Biochemist: The target is the PTS fructose transporter subunit IIB from Bacillaceae, or one domain of it: MKQFKVLSICGSGTVTSTMVAEKVKEEMALRGISLTTNTGKPTEALSLAQTGQYDVVVHTSPLPEGDYGIPRISSISCLTGIGEEEFFDEVEETLKSLS

The starting design is a 93-residue minibinder: SPEEEEVLAGLDKDELLDVIDYLVDKIIKYAEDNKAVRRKMNRVRELKETDLEKAEDILQRILREYADEGDDEFIRIIRILLVIVRILKERQN

Predicted complex (target, then binder):
């Protein structure tokens, strides 16, 4: 069974990116999807994505231009509580498409 | 909610501007039959970097006008937008 790796990016600090990462991990676990998470800053996002260590980026801030090589999904809904179900559906759909 | 306001207060400017765009898009999608609301929301998006006082004024008028008529999600989004605009205004000082 595949365990996915998710990169959580927030510009403001590790508290917000960690909160988003925890929400994603918890909700995916309820949907039967195992994952681990790491956090990072927008300035690191492109280089981290290019390591090949991650399956998807979730982000609350604008990301630098570049070839990430993996899907990027806005996690702004986790900050507002507006549209969270749609966001989690998109994450689930994306991860399942990689199997 | 107070928890959501604490999260928003911790965001940087670029993130807050992105949240505004996200919420404006949500309202425009839900308000397909209300041109006045869509026009005001697009105006808020235009003003978010140039005139936060006017953006706040537009949002306050929408809230007053629709408080009894609007559905709960619409009103909640307008209130979140007001929180964000006020945070951005405070940071200008």

Where do they meet?

Structural biologist: Every structure and binding outcome here is a model's in silico prediction, not a measurement. The binder's first, second and fifth helices cover a largely hydrophobic patch formed by target Met19, Ile76, Leu79, Thr80 and Ile82. At one end, binder Glu15 hydrogen-bonds to target Gly11, Ser12 and Thr60. At the other, binder Lys26 forms a salt bridge with target Glu86.

Biochemist: What does Lys26Glu do in the binder's second helix?

Structural biologist: It is predicted to weaken binding. The salt bridge to target Glu86 disappears, the glutamate only grazes target Ile82, and binder Val19 loses target Ile76. In this setting, nothing seems to compensate for those losses.

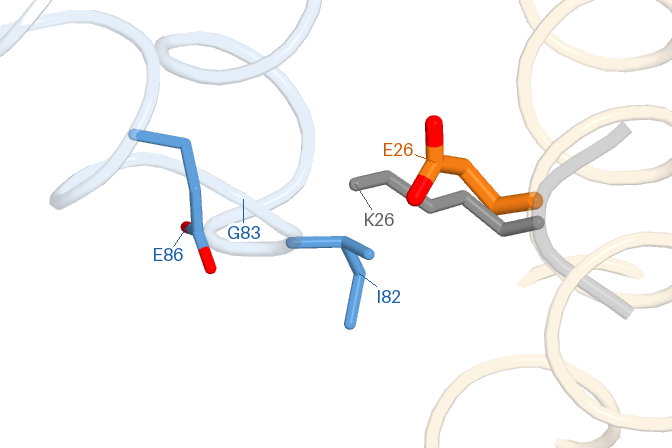
Lys26Glu beside target Ile82 and Glu86, with the old side chain gray, the new one orange and target residues blue. The close-ups each come from a single predicted structure, whose polar contacts are dashed; the text counts only contacts that most of the models share.

Biochemist: And Ile80Val, in the fifth helix?

Structural biologist: It ranks worse. Valine still rests on target Ile82, but binder Arg76 loses its hydrogen bond to the backbone of target Thr80. The shorter side chain may slightly alter how this helix sits.

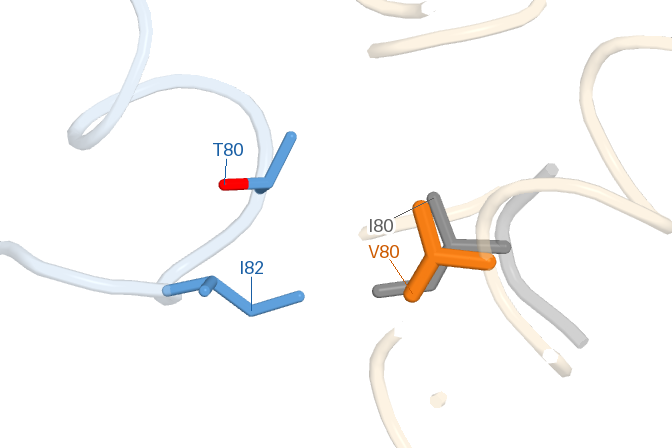
Ile80Val with target Thr80 and Ile82.

Biochemist: How about Glu15Leu + Tyr22Val, both in the second helix?

Structural biologist: The pair is predicted to be very harmful, and the model cannot place the binder reliably. Leucine cannot make glutamate's hydrogen bonds, while valine lacks the ring that covered target Ile76, Ser77 and Ile82. Either could be responsible.

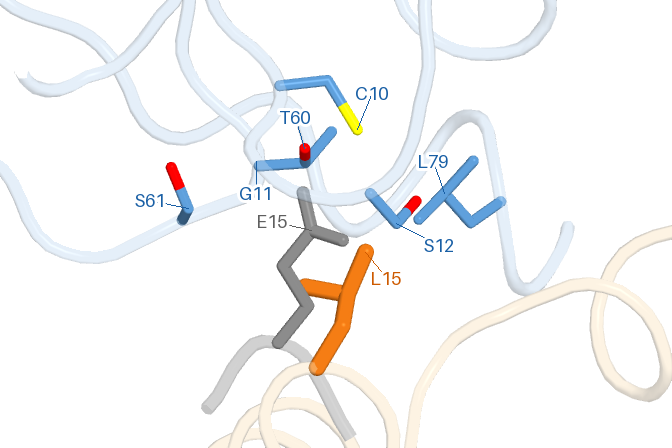
Glu15Leu with target Gly11, Ser12, Thr60 and Ser61.

Biochemist: What about Glu4Arg, in the first helix?

Structural biologist: It outperforms the start in silico and becomes the best design so far. Glutamate merely leaned on target Thr80, whereas arginine lies against target Leu79 and Thr80 and hydrogen-bonds to both backbones. Carbonyls at a helix end suit a positive donor, which probably outweighs the nearby charge of target Lys23 and the loss of binder Arg76's backbone bond.

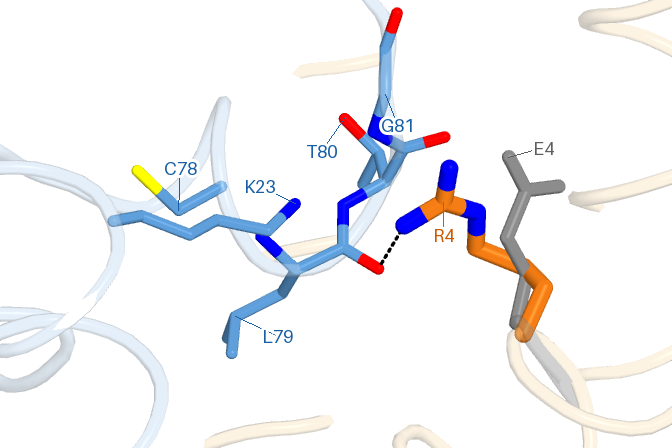
Glu4Arg with target Lys23, Leu79 and Thr80.

Biochemist: From there, Arg4Gln + Glu73Asp?

Structural biologist: The predicted effect is negative. Glutamine keeps target Thr80 but loses both the packing and the hydrogen bond to target Leu79. In the fifth helix, Asp73 gives up a faint contact with target Ile82. Arginine's reach looks useful, though the two changes aren't separated.

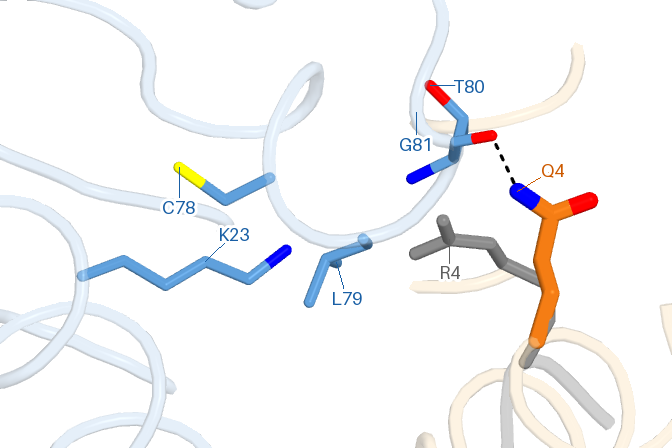
Arg4Gln with target Lys23, Leu79 and Thr80.

Biochemist: What happens with Asp18Met + Ala36Glu?

Structural biologist: They are predicted to strengthen binding, and both are carried forward. In the second helix, Asp18 touched only target Pro62. Flexible, nonpolar methionine also spreads over target Thr60, Ser61 and Ile76, and binder Asp14 now meets that proline. Position 36, in the third helix, has no lasting target contact, so methionine is the likelier contributor.

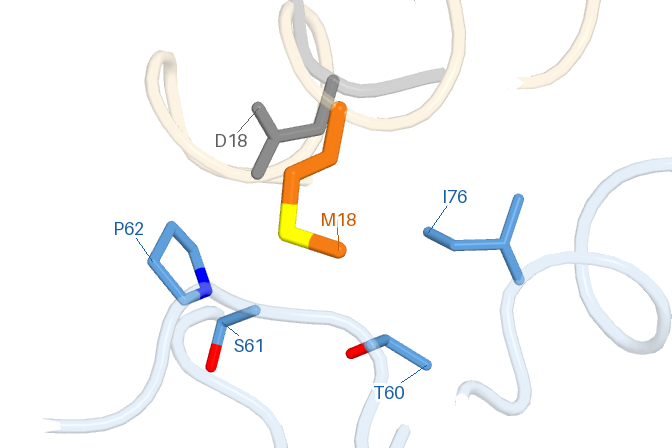
Asp18Met with target Thr60, Ser61, Pro62 and Ile76.

Biochemist: And Tyr22His + Ile80Val?

Structural biologist: This candidate underperforms the best design so far in silico. Histidine keeps target Ile76 but loses tyrosine's contacts with target Ser77 and Ile82, including a backbone hydrogen bond. Val80 stays on target Ile82, while binder Arg4 and Leu23 each lose a contact. Binder Lys26 regains its salt bridge, which had lapsed, but apparently that isn't enough.

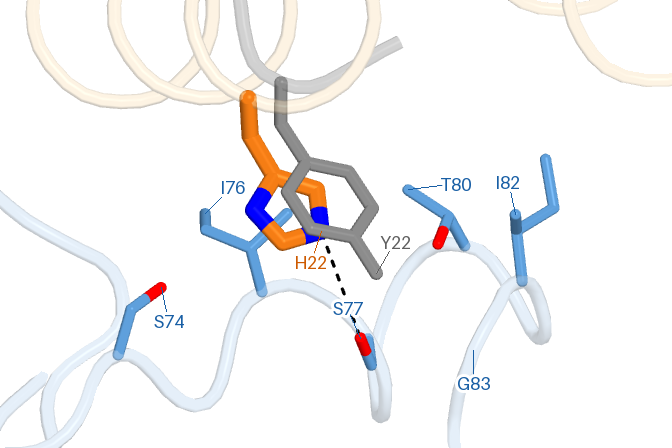
Tyr22His with target Ile76, Ser77 and Ile82.

Biochemist: What of Val19Thr + Leu23Pro, a turn apart in the second helix?

Structural biologist: They rank far worse. Threonine keeps target Ile76 and adds Thr80, while proline keeps target Ile82 and loses Thr80. Binder Tyr22 shifts from its usual partners to target Gly83. Proline has no backbone NH and tends to distort helices, so I suspect it, although threonine also brings a hydroxyl into a hydrophobic spot.

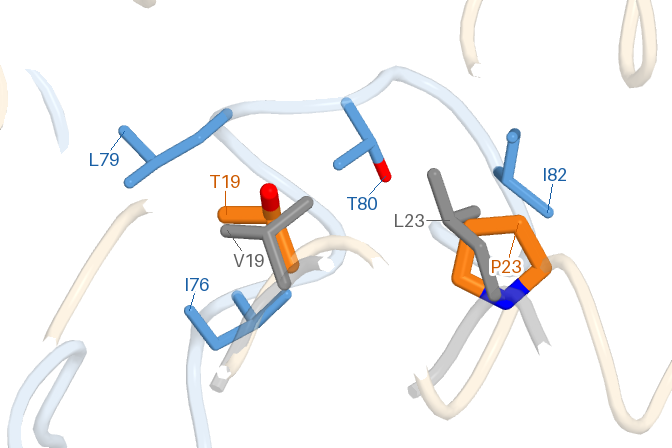
Val19Thr + Leu23Pro with target Ile76, Thr80 and Ile82.

Biochemist: How does Leu11Ile + Lys26Leu fare?

Structural biologist: It is predicted to weaken binding greatly. Leu11, in the loop after the first helix, lay on target Leu79, but isoleucine meets target Ser12 and Thr16 instead. Binder Glu15, Met18 and Tyr22 each lose some packing. Leu26 only brushes target Ile82, as lysine did, so isoleucine's different branching may be what unsettles the fit.

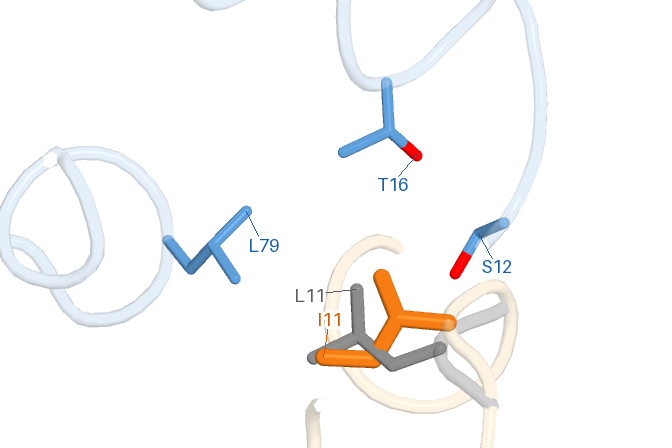
Leu11Ile with target Ser12, Thr16 and Leu79.

Biochemist: And Leu23His + Glu73Phe + Arg76Leu + Ile80Leu?

Structural biologist: The predicted effect is strongly negative. His23 adds a hydrogen bond to target Thr80, but puts a polar ring amid hydrophobic packing. Leu80 moves from target Ile82 to Thr80, Leu76 stays on target Ile82, and Phe73 hardly reaches it. Binder Tyr22 loses that isoleucine, and Arg4 loses a backbone bond. The cluster seems rearranged, with no single change clearly to blame.

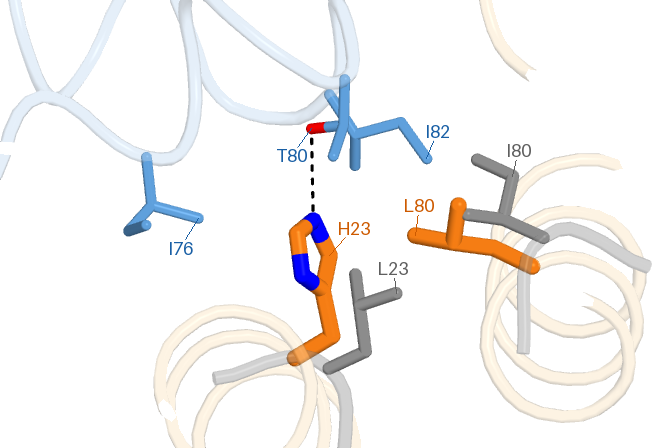
Leu23His + Ile80Leu with target Ile76, Thr80 and Ile82.

Biochemist: What about Val19Ala + Lys26Glu?

Structural biologist: The pair is predicted to be helpful and gives the new best design so far. Alanine still touches target Ile76, and Glu26 rests on target Ile82. Binder Glu15 gains a hydrogen bond to target Ser61 and Arg4 gains packing on target Leu79, though Met18 leaves target Ile76. Alanine may let the helix settle closer. Unlike at the start, Lys26 had no salt bridge left to lose.

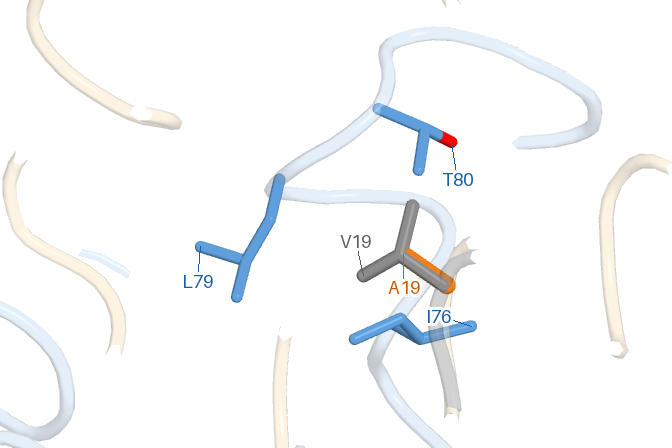
Val19Ala with target Ile76, Leu79 and Thr80.

Biochemist: Then Ala19Arg + Arg76Asn?

Structural biologist: It ranks far worse, with no dependable binding arrangement. A long, charged arginine probably cannot fit where alanine faced target Ile76. Asparagine may also be too short to replace binder Arg76, which lay on target Ile82 and hydrogen-bonded to the backbone of target Gly81.

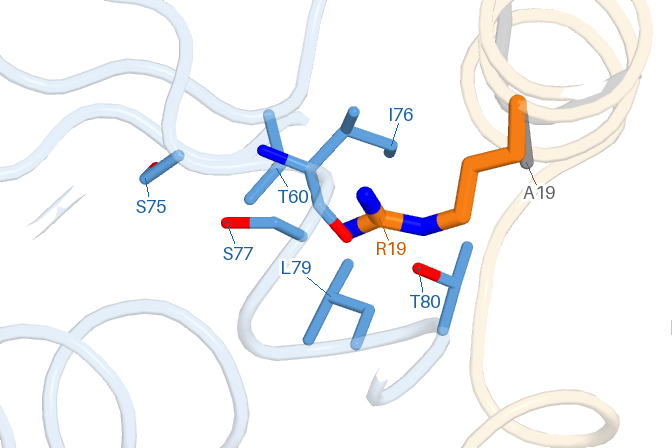
Ala19Arg laid onto the earlier design's pose, with target Ile76, Leu79 and Thr80.

Biochemist: How about Glu15Gln + Met18Leu?

Structural biologist: These are predicted to be harmless, with no clear gain, so they aren't kept. Glutamine still hydrogen-bonds to target Ser12 and Thr60, though it loses the bonds to target Ser61 and the Gly11 and Ser12 backbone. Leucine keeps target Thr60 and Ser61 and trades Pro62 for Ile76. Position 15 may need hydrogen bonding more than charge.

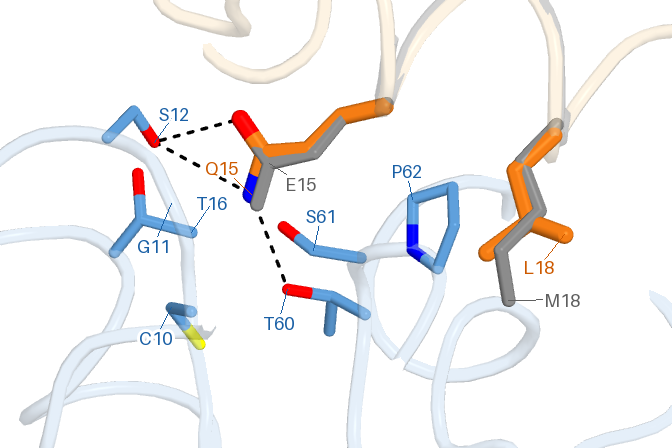
Glu15Gln + Met18Leu with target Gly11, Ser12, Thr60, Ser61 and Pro62.

Biochemist: And Asp14Gln + Tyr22His?

Structural biologist: The predicted effect is neutral, so nothing is carried forward. Gln14, early in the second helix, stays on target Pro62. This time histidine reproduces tyrosine's contacts with target Ile76, Ser77 and Ile82, backbone bond included. Binder Lys29 pairs with target Glu86, while Arg76 slips off target Ile82. What histidine can do here seems to depend on its surroundings.

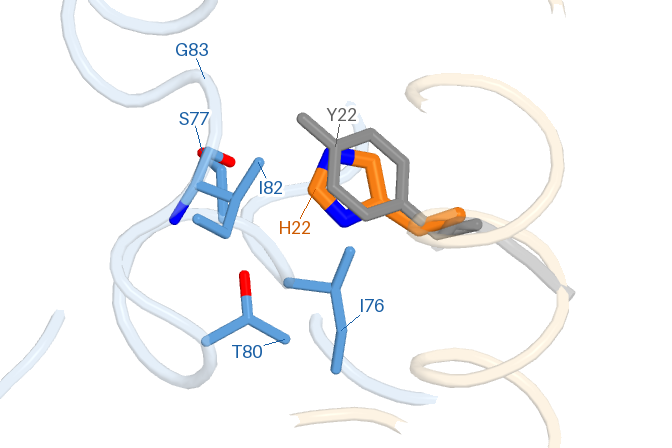
Tyr22His with target Ile76, Ser77 and Ile82.

Biochemist: What does Arg4Val + Met18Gln + Tyr22Gln + Ile80Tyr do?

Structural biologist: It underperforms in silico. Val4 touches target Thr80 but cannot make arginine's backbone bonds. Gln18 exchanges target Thr60 and Ser61 for Ile76, and Gln22 keeps its bond to target Ile82 without packing there. Tyr80 still meets that isoleucine, but binder Arg76 loses its bond to target Gly81. Several losses probably add up.

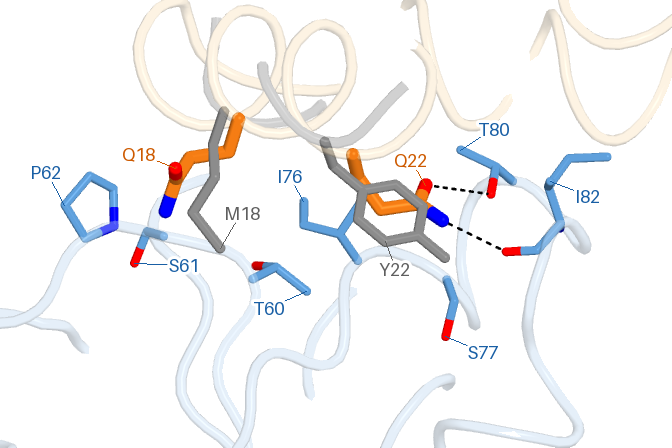
Met18Gln + Tyr22Gln with target Thr60, Ser61, Pro62, Ile76 and Ile82.

Biochemist: And Val7Ile + Gly10Met + Tyr22Asn + Ile80Val?

Structural biologist: This candidate is predicted to strengthen binding, and all four changes are carried forward. In the first helix, Ile7 keeps valine's contacts with target Met19 and Leu79. Gly10 barely met target Ser12, whereas methionine reaches target Val15 and Thr16, and binder Leu8 now touches target Thr80. Asn22 retains only target Ile76, and Val80 stays on target Ile82. The added nonpolar packing plausibly outweighs the lost tyrosine contacts, but no change is isolated.

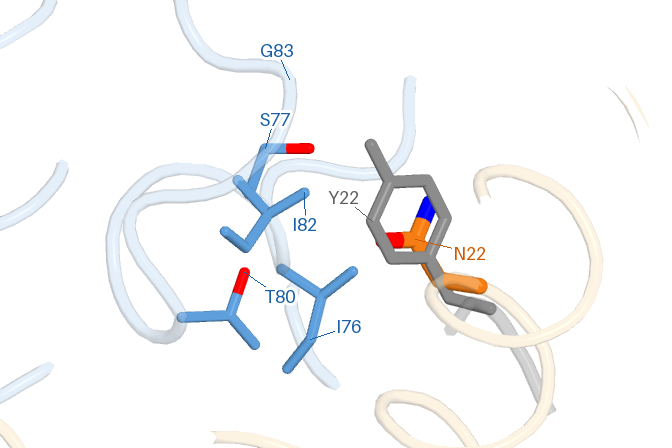
Tyr22Asn with target Ile76, Ser77 and Ile82.

Biochemist: What about Asn22His alone?

Structural biologist: It ranks about the same, so asparagine stays. Histidine adds target Ser77 and Ile82 to the contact with Ile76, suggesting that broader coverage here matters little in this design.

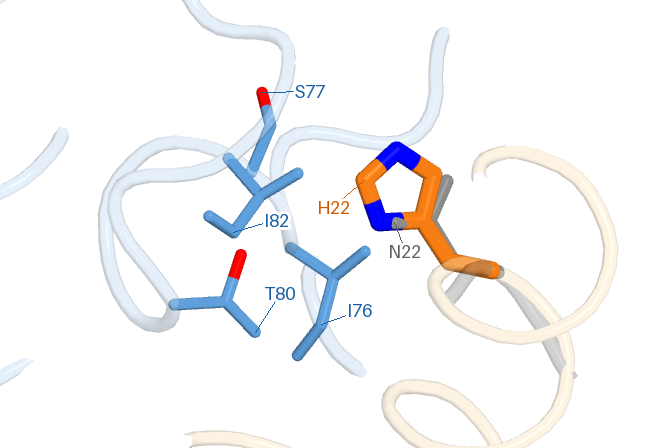
Asn22His with target Ile76, Ser77 and Ile82.

Biochemist: And Asp14Asn + Met18Arg?

Structural biologist: They are predicted to be very harmful. Arginine keeps target Pro62 but loses Thr60 and Ser61, and Asn14 only skims the proline. Binder Glu15 loses its bond to target Ser61, while Asp12 and Glu26 lose packing. Glutamine was tolerated at 14, so a bulky positive group at 18 is my main suspect.

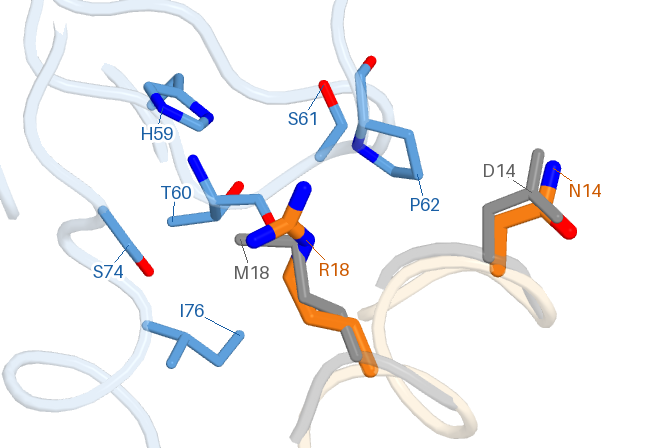
Asp14Asn + Met18Arg with target Thr60, Ser61 and Pro62.

Biochemist: What about Glu53Arg, in the fourth helix?

Structural biologist: It is predicted to be harmless and isn't kept. Neither side chain makes a lasting target contact, which fits the lack of effect.

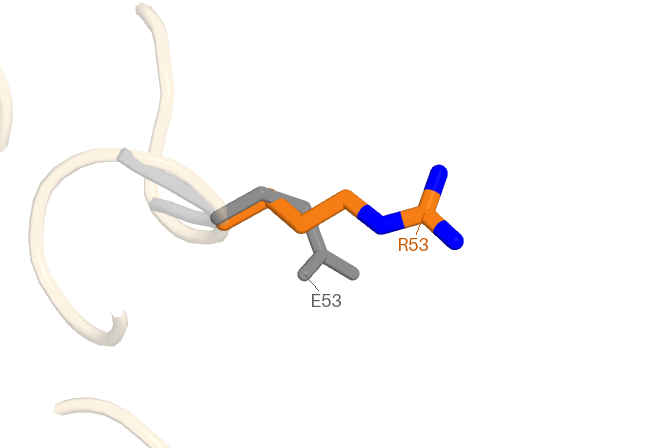
Glu53Arg, with no target residue close enough to be drawn.

Biochemist: Which design is best overall?

Structural biologist: The one carrying Glu4Arg + Val7Ile + Gly10Met + Asp18Met + Val19Ala + Tyr22Asn + Lys26Glu + Ala36Glu + Ile80Val. It ranks far better than the start, with a confidently modelled interface. Its sequence is: SPEREEILAMLDKDELLMAIDNLVDEIIKYAEDNKEVRRKMNRVRELKETDLEKAEDILQRILREYADEGDDEFIRIIRVLLVIVRILKERQN

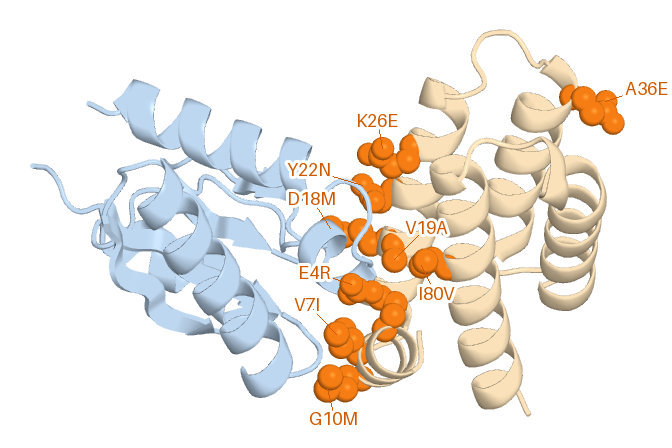
The final complex, with the target pale blue, the binder pale orange and side chains that differ from the start as orange spheres.

Biochemist: So what does this target want from a binder?

Structural biologist: The predictions favor broad nonpolar packing with hydrogen bonds at its edges. Binder Ile7, Met10 and Leu11 cover target Val15, Thr16, Met19 and Leu79. Binder Leu23, Ile77 and Val80 surround target Ile82. Position 18 suits methionine or leucine against target Thr60 and Ser61, and position 19 a small side chain facing target Ile76.

For polar contacts, they favor arginine at binder position 4, bonding to the backbone of target Leu79 and Thr80, and glutamate or glutamine at 15, bonding to target Ser12 and Thr60. Binder Arg76 adds a backbone bond to target Gly81, and Lys29 pairs with target Glu86. Positions 22 and 26 depend on context.

The predictions disfavor arginine at binder positions 18 or 19, proline or histidine at 23, isoleucine at 11, leucine at 15 and shorter side chains at 4. Those replacements came alongside other changes, so each warning is an inference.